Researcher: A loop phenylalanine stands out at this site on a RelE family toxin, from a Burkholderiales type II toxin-antitoxin system.

The target is: MELQFDITRRFEKDMDRLSKDDQRRIAVSIDKYAAGFDVDRGDSTHHIYQPHMPPLPEGFDSSLYVLRATQQIRVILTIENDPLFDRKLVTLIRVVKHDLLDRAFNSIVESLYQQLRSGGQGNG

The starting minibinder is: QLSLSAKFFEFLSKVNENKFDNASKEQKKAVISYFRQFIRELQQAVKSDDDDDEEDEILAAILSIFRRQFYKYINVVYKENEKEEEKQ

Backbone model:
């Protein structure tokens, strides 16, 4: 399966703080495990999983996942199928040490809740 | 101004009003291209010149969620023709 990547500025800054060896190992891990991930089933595996989170507003399904890139390093990413090109689109959002994962992930989830809420229906 | 989710549901409403029961592969491609244009316009409408990395990462996550919801919709609505051909 061919992968297409979209990389956030925060992910680039996170990566720049890591050693070159870790950067290479992370890139290899992303390529290896995202290619085989079954987005339609969505079940967690040992390498790619969804941390527990409350349901998103408005019936949205979360596309956020966490990859265990190394024993100490976690990547927060999204994975989705691209129906036009038979590819996976992977968006790289954060890379953090495992002990900082909960804080980073929960911060993103909180912002998603605020942004996904249908604001001001009626006329505003 | 409408929230991002409200803009997405408005887009879906327009797609639903014009959905095709027997859509061709070309019609499916056109709807997907229309959605990709909608996504680009959302990115441009909310992008700040102030280089706010936190807004960029949240927008990326939101747009991925919108793509997932839309692609699930497209797969349900337009998959029938492809599956029918193979099962014949």
């Amino acid at each position: 399966m061919e992968l297409q990547f979209d990389i956030t500025r925060r992910f680039e800054k996170d990566m720049d703080r890591l050693s070159k060896d870790d950067q290479r190992r992370i890139a290899v891990s992303i390529d290896k495990y995202a290619a085989g991930f079954d987005v339609d089933r969505g079940d967690s595996t040992h390498h790619i999983y969804q941390p527990h989170m409350p349901p998103l507003p408005e019936g949205f399904d979360s596309s956020l996942y966490v990859l265990r890139a190394t024993q100490q390093i976690r990547v927060i990413l999204t994975i989705e199928n691209d129906p036009l090109f038979d590819r996976k689109l992977v968006t790289l959002i954060r890379v953090v040490k495992h002990d900082l994962l909960d804080r980073a992930f929960n911060s993103i989830v909180e912002s998603l809740y605020q942004q996904l809420r249908s604001g001001g229906q009626g006329n505003g | 101004q409408l929230s991002l989710s409200a803009k997405f549901f408005e887009f879906l409403s327009k797609v639903n009003e014009n959905k095709f029961d027997n859509a061709s592969k070309e019609q499916k491609k056109a709807v997907i291209s229309y959605f990709r244009q909608f996504i680009r316009e959302l990115q441009q409408a909310v992008k700040s010149d102030d280089d706010d990395d936190e807004e960029d990462e949240i927008l990326a996550a939101i747009l991925s969620i919108f793509r997932r919801q839309f692609y699930k919709y497209i797969n349900v609505v337009y998959k029938e023709n492809e599956k029918e051909e193979e099962k014949q």

How do they meet?

Modeller: Every structure and binding verdict here comes from prediction, not measurement. That phenylalanine, target Phe60, lies against binder Phe8, Phe9, Ile65 and Phe66. The binder's third helix runs past target Leu112 and Glu80, while its second meets target Leu84.

Researcher: What do the binder substitutions Leu4→Ala and Arg67→His do?

Modeller: They are computed to be unfavorable. Leu4 only grazes target Gln115, but Arg67 forms a salt bridge with target Glu80, which a shorter, mostly neutral histidine probably cannot keep. The variant has no reliable pose to confirm this.

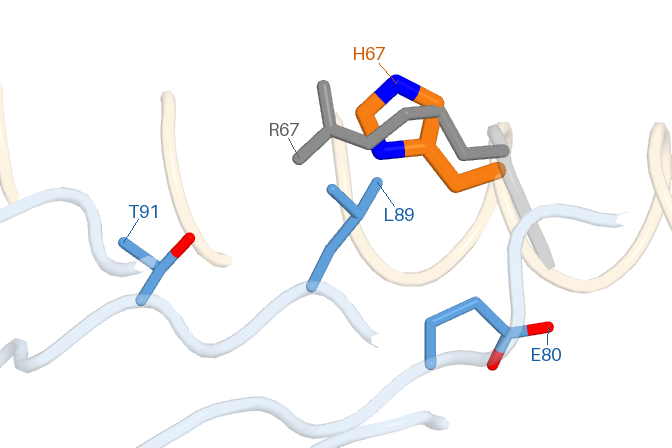
Arg67→His near target Glu80, with the old side chain gray, the new one orange and target residues blue. Each close-up shows one of several predicted models, with close polar atoms joined by dashes; the text goes by what most predictions agree on, which may be fewer bonds.

Researcher: And Ile58→Val, Ala61→Arg and Gln69→Met, in the third helix?

Modeller: This trial is computed to be strongly unfavorable. Ile58 and Ala61 originally face a greasy patch including target Ile108 and Leu112, while Gln69 makes little contact. A long, charged arginine may suit that patch poorly, though the variant cannot be placed confidently.

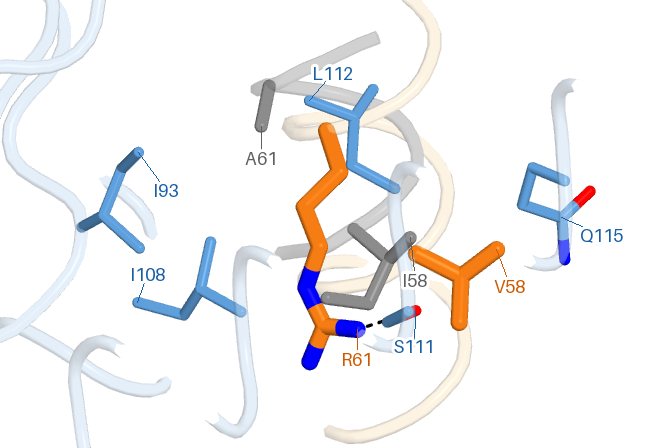
Ala61→Arg and Ile58→Val near target Ile108, Ser111 and Leu112.

Researcher: What about Asn16→Ala, Arg68→Lys and Gln69→Ala?

Modeller: The computed effect is neutral. Lys68 keeps arginine's hydrogen bond to the target's Ser62 backbone but loses the one to Tyr65. Ala69 settles against target Phe60, perhaps compensating, and position 16 stays off the interface.

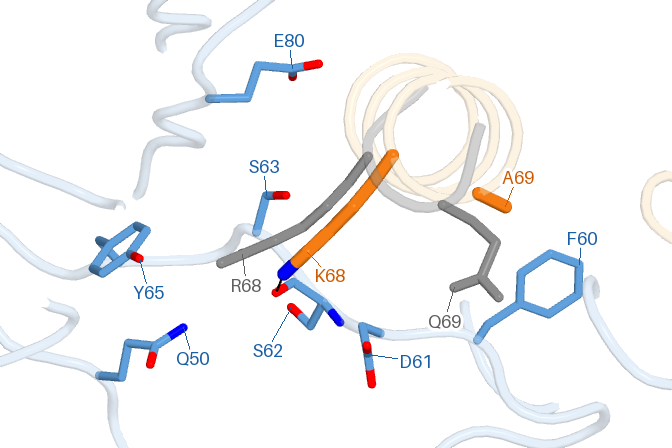
Arg68→Lys and Gln69→Ala near target Phe60, Ser62 and Tyr65.

Researcher: Arg68→Gln with Tyr71→Ser?

Modeller: The prediction hardly moves, so the starting design remains the running best. Gln68 gives up arginine's hydrogen bonds, and Ser71 loses the ring's contact with target Pro83. The contacts do not explain why this is tolerated.

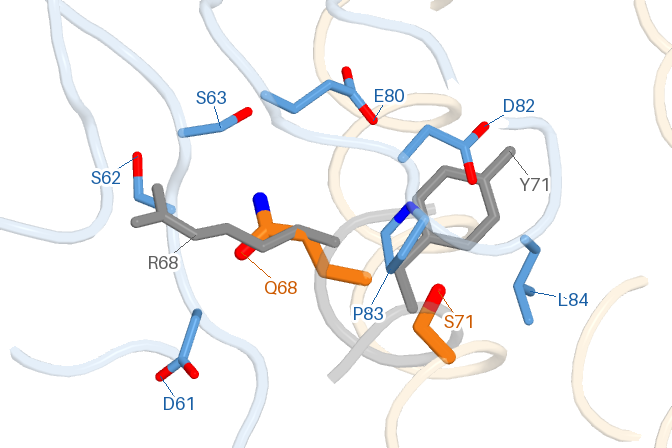
Arg68→Gln and Tyr71→Ser near target Ser62 and Pro83.

Researcher: How do Ser3→Asp and Arg36→Glu fare?

Modeller: They are computed to be favorable and are carried forward. Asp3, in the opening loop, gains a hydrogen bond to the target's Gly119 backbone. In the second helix, the charge reversal trades a salt bridge with target Asp82 for one with Arg87. Binder Arg68 also takes over the Glu80 bridge from Arg67. Either substitution could be responsible.

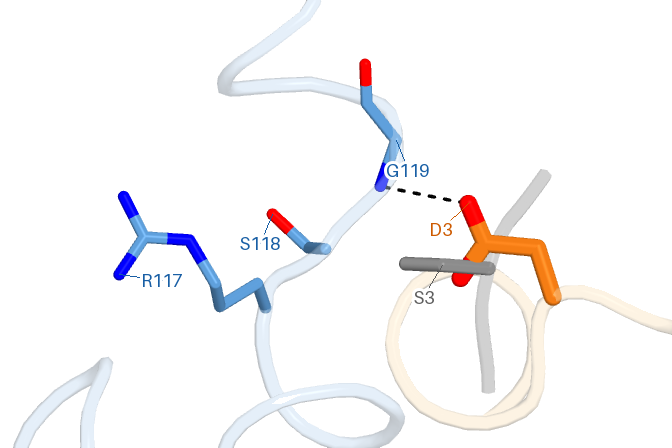
Ser3→Asp beside target Ser118 and Gly119.

Researcher: On that background, what about Arg68→Gln and Tyr78→Arg?

Modeller: Together they are computed to be unfavorable. Arg78 gains a hydrogen bond to the target's Pro83 backbone, but Gln68 loses arginine's hydrogen bonds and its bridge to target Glu80. That newly acquired bridge may make Arg68 harder to replace than before.

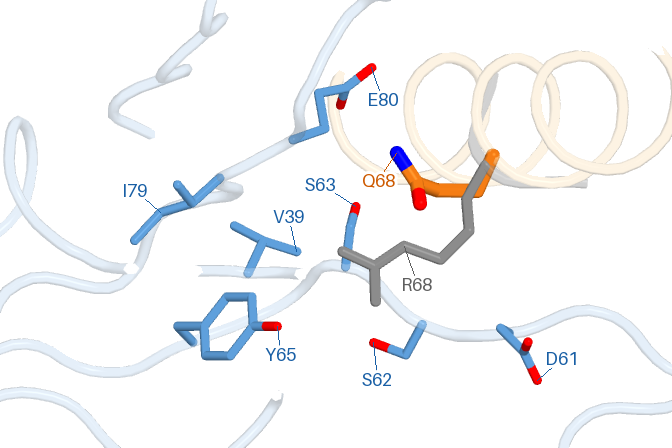
Arg68→Gln near target Ser63, Tyr65 and Glu80.

Researcher: Ser64→Ile and Arg67→Asn?

Modeller: This pair is computed to be very unfavorable. Ser64 hydrogen-bonds to target Ser63 and Thr78, whereas Arg67 now only brushes the target. Replacing a small hydroxyl with branched hydrocarbon is the likelier problem, but there is no dependable pose.

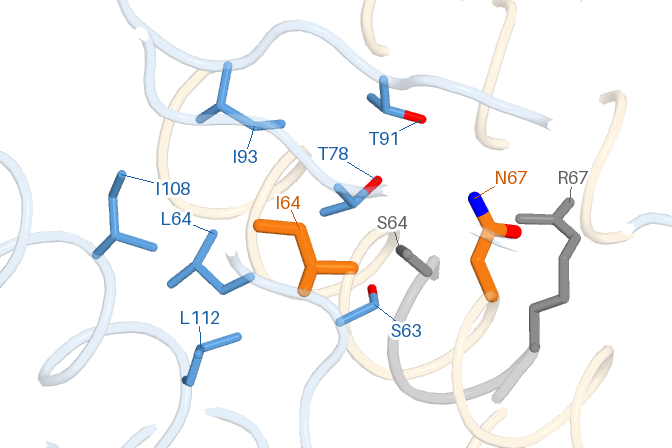
Ser64→Ile and Arg67→Asn near target Ser63 and Thr78.

Researcher: What comes of Ala6→Lys, Lys29→Arg and Tyr78→Phe?

Modeller: They are computed to be neutral and are not kept. Arg29 still touches target Leu84 but lets go of Phe85, and neither Lys6 nor Phe78 makes lasting contact.

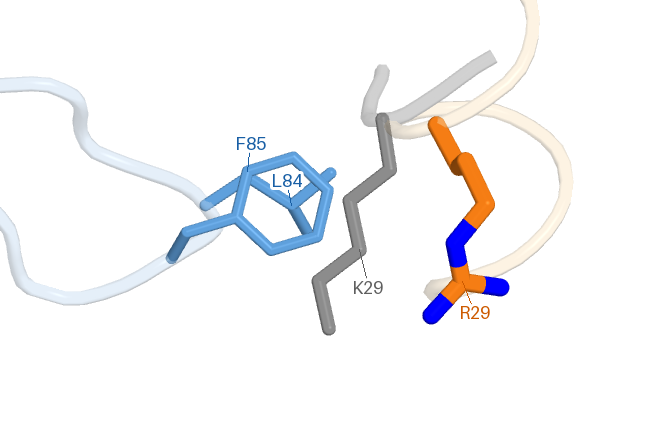
Lys29→Arg beside target Leu84 and Phe85.

Researcher: And Asp56→Glu, Gln69→Glu and Tyr78→Phe?

Modeller: This set is computed to be favorable and joins the running best. Glu56 keeps the salt bridge and backbone hydrogen bond to target Arg9, and its longer chain adds packing against Thr8 and Arg9. Glu69 stays on target Phe60, while Phe78 reaches target Leu84. The added packing plausibly helps, though the credit cannot be divided.

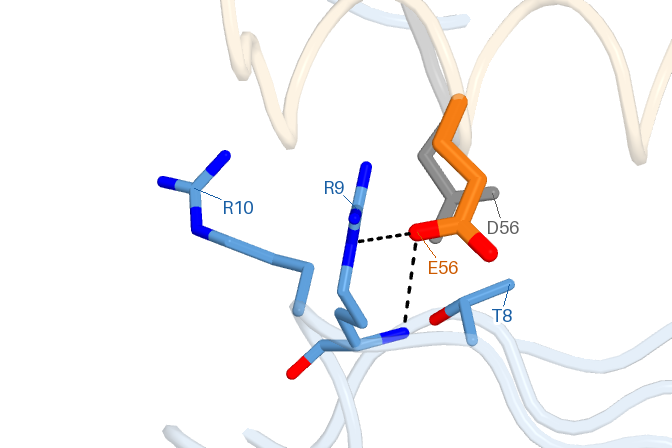
Asp56→Glu beside target Thr8 and Arg9.

Researcher: Leu4→His, Ala61→Trp and Ile74→Met?

Modeller: The result is computed to be strongly unfavorable, with no trustworthy pose. Beforehand, Leu4 is peripheral, Ile74 rests on target Leu84, and Ala61 skims target Leu64, Ile93, Ile108 and Leu112. Tryptophan may overfill that space.

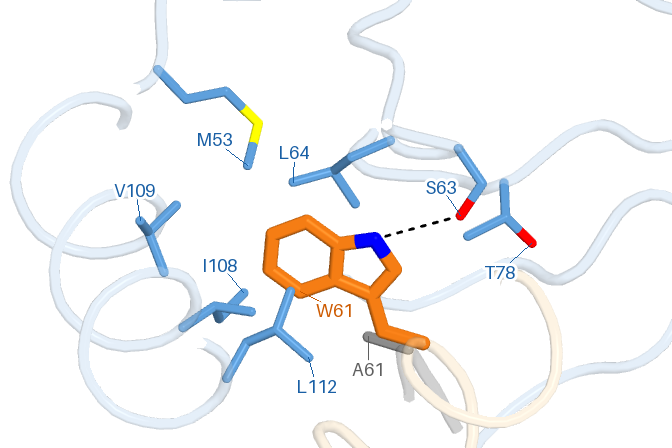
Ala61→Trp among target Leu64, Ile108 and Leu112.

Researcher: In the second helix, what about Lys25→Leu, Lys28→Val and Ile32→Arg?

Modeller: These are computed to be markedly unfavorable. Arg32 gains a salt bridge with target Asp82 but approaches the positive target Arg87. Val28 loses target Phe85, and position 25 remains marginal. Repulsion and lost packing may outweigh the bridge.

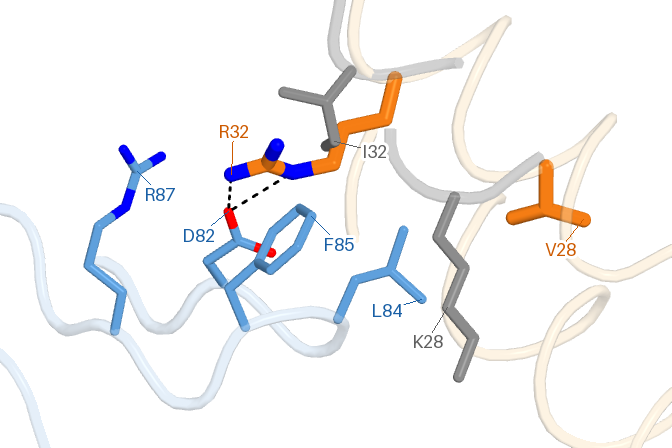
Ile32→Arg and Lys28→Val near target Asp82, Phe85 and Arg87.

Researcher: Phe9→Tyr, Lys29→Met and Phe78→Asp?

Modeller: That combination is computed to be highly unfavorable. In the first helix, Tyr9 keeps target Phe60 but loses Glu58. Met29 shifts from target Phe85 to Leu84, which Asp78 no longer reaches. Poorer aromatic packing at either site could contribute.

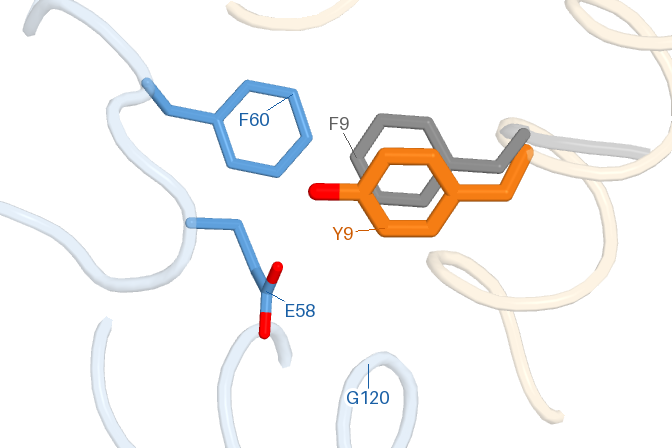
Phe9→Tyr beside target Glu58 and Phe60.

Researcher: What happens with Ile32→Thr, Glu36→Asp and Ile58→Pro?

Modeller: The computed outcome is essentially unchanged, so the running best stands. Thr32 loses target Leu84, Asp36 loses the bridge to target Arg87, and Pro58 loses target Ile108. New contacts from binder Glu56 and Glu57 to target Arg10 may offset this.

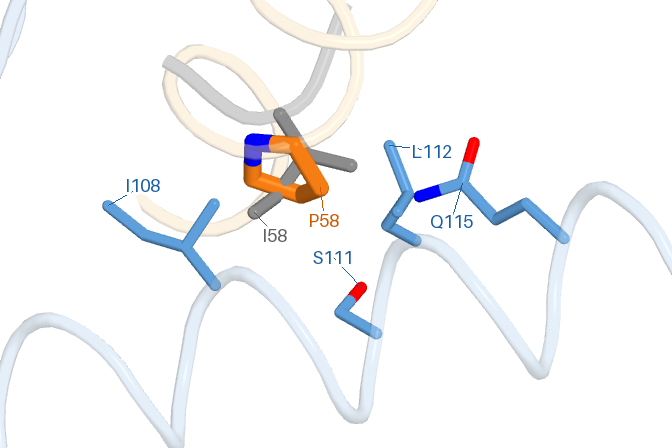
Ile58→Pro near target Ile108 and Ser111.

Researcher: Ser5→Tyr with Tyr71→Asn?

Modeller: The pair is computed to be unfavorable. Tyr5 gains packing around target Phe60 but forfeits serine's hydrogen bond to the target's Leu116 backbone. Asn71 exchanges broad contact along target Glu80 to Pro83 for a hydrogen bond to the Asn81 backbone. Either loss may matter, though serine at 71 is tolerated earlier, when the ring touches less.

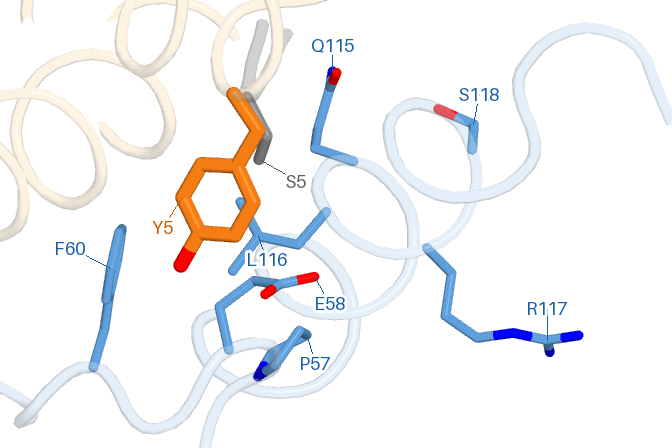
Ser5→Tyr near target Glu58, Phe60 and Leu116.

Researcher: Lys29→Arg with Ala61→Ile?

Modeller: This trial is computed to be favorable, and both substitutions are kept. Ile61 nestles against target Leu64, Ile93, Ile108 and Leu112, which alanine scarcely reaches. Arg29 simply maintains contact with target Phe85, so filling the hydrophobic pocket is the likelier cause.

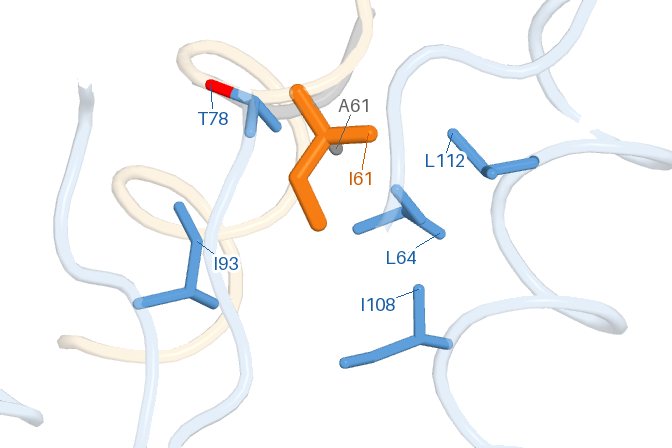
Ala61→Ile among target Leu64, Ile93, Ile108 and Leu112.

Researcher: How about Asp3→Phe and Phe66→Tyr?

Modeller: They are computed to be sharply unfavorable. Phe3 loses aspartate's contact with target Ser118, and Tyr66 keeps target Phe60 but loses Leu116. Binder Phe8 also leaves Phe60, suggesting that the added hydroxyl may disturb this nonpolar cluster.

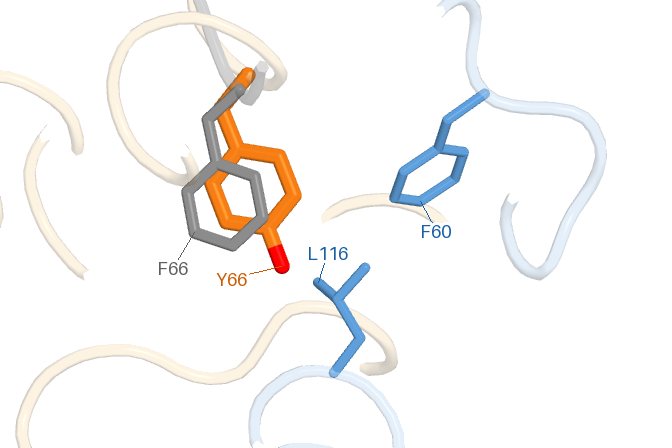
Phe66→Tyr beside target Phe60 and Leu116.

Researcher: And Ser5→Val with Arg68→Lys?

Modeller: This is computed to be unfavorable. Val5 touches target Phe60 and Leu116 but lacks serine's hydrogen bond. Lys68 keeps the bond to target Ser62 while losing Tyr65, Ile79 and the Glu80 bridge, which returns to binder Arg67. Lysine is tolerated in an earlier background, so the cost may lie in Val5 or in arginine's now richer network.

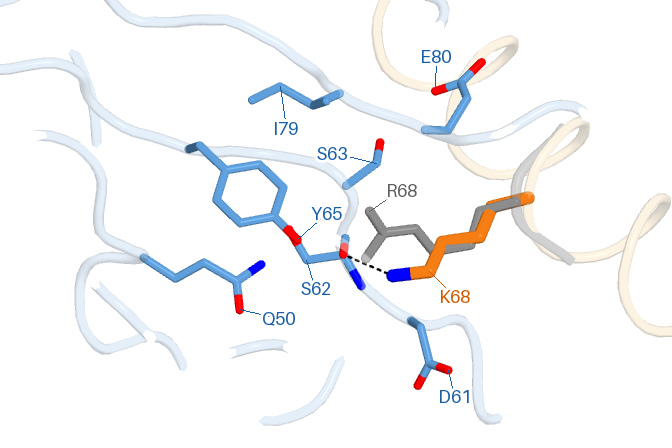
Arg68→Lys near target Ser62, Tyr65 and Glu80.

Researcher: Which design is best overall?

Modeller: The one carrying Ser3→Asp, Lys29→Arg, Arg36→Glu, Asp56→Glu, Ala61→Ile, Gln69→Glu and Tyr78→Phe. It is computed to be far more favorable than the start, with a confidently predicted interface.

Its sequence is: QLDLSAKFFEFLSKVNENKFDNASKEQKRAVISYFEQFIRELQQAVKSDDDDDEEEEILAIILSIFRREFYKYINVVFKENEKEEEKQ

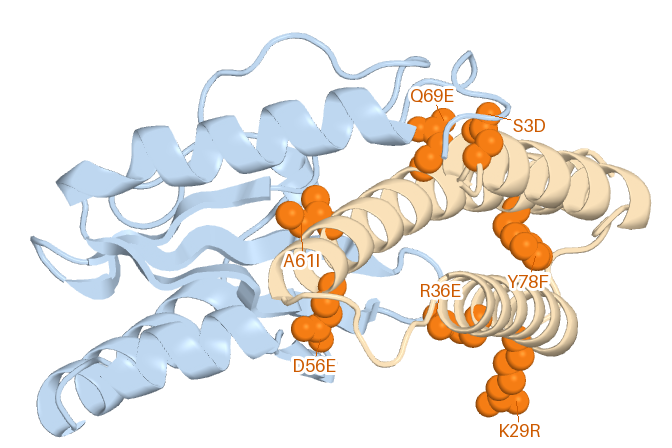
The final complex, with the target pale blue, the binder pale orange and side chains that differ from the start as orange spheres.

Researcher: What does this target want from a binder?

Modeller: The predictions favor a hydrophobic center: binder phenylalanines at 8, 9 and 66 around target Phe60, and isoleucines at 61, 62 and 65 against target Leu112. Nonpolar packing from binder Ile32, Ile74 and Phe78 covers the target's Leu84 loop.

Around that center, they favor small hydrogen-bonding serines at binder positions 5 and 64, aspartate at 3, arginine at 68 reaching target Glu80, and acidic side chains such as Glu56 facing the target's Arg9, Arg10 and Lys13.

Because the substitutions come in groups, individual preferences remain inferences. The predictions argue against charge or great bulk at binder position 61, hydrophobic replacements for those serines, added hydroxyls at 9 or 66, and a positive charge at 32 beside target Arg87.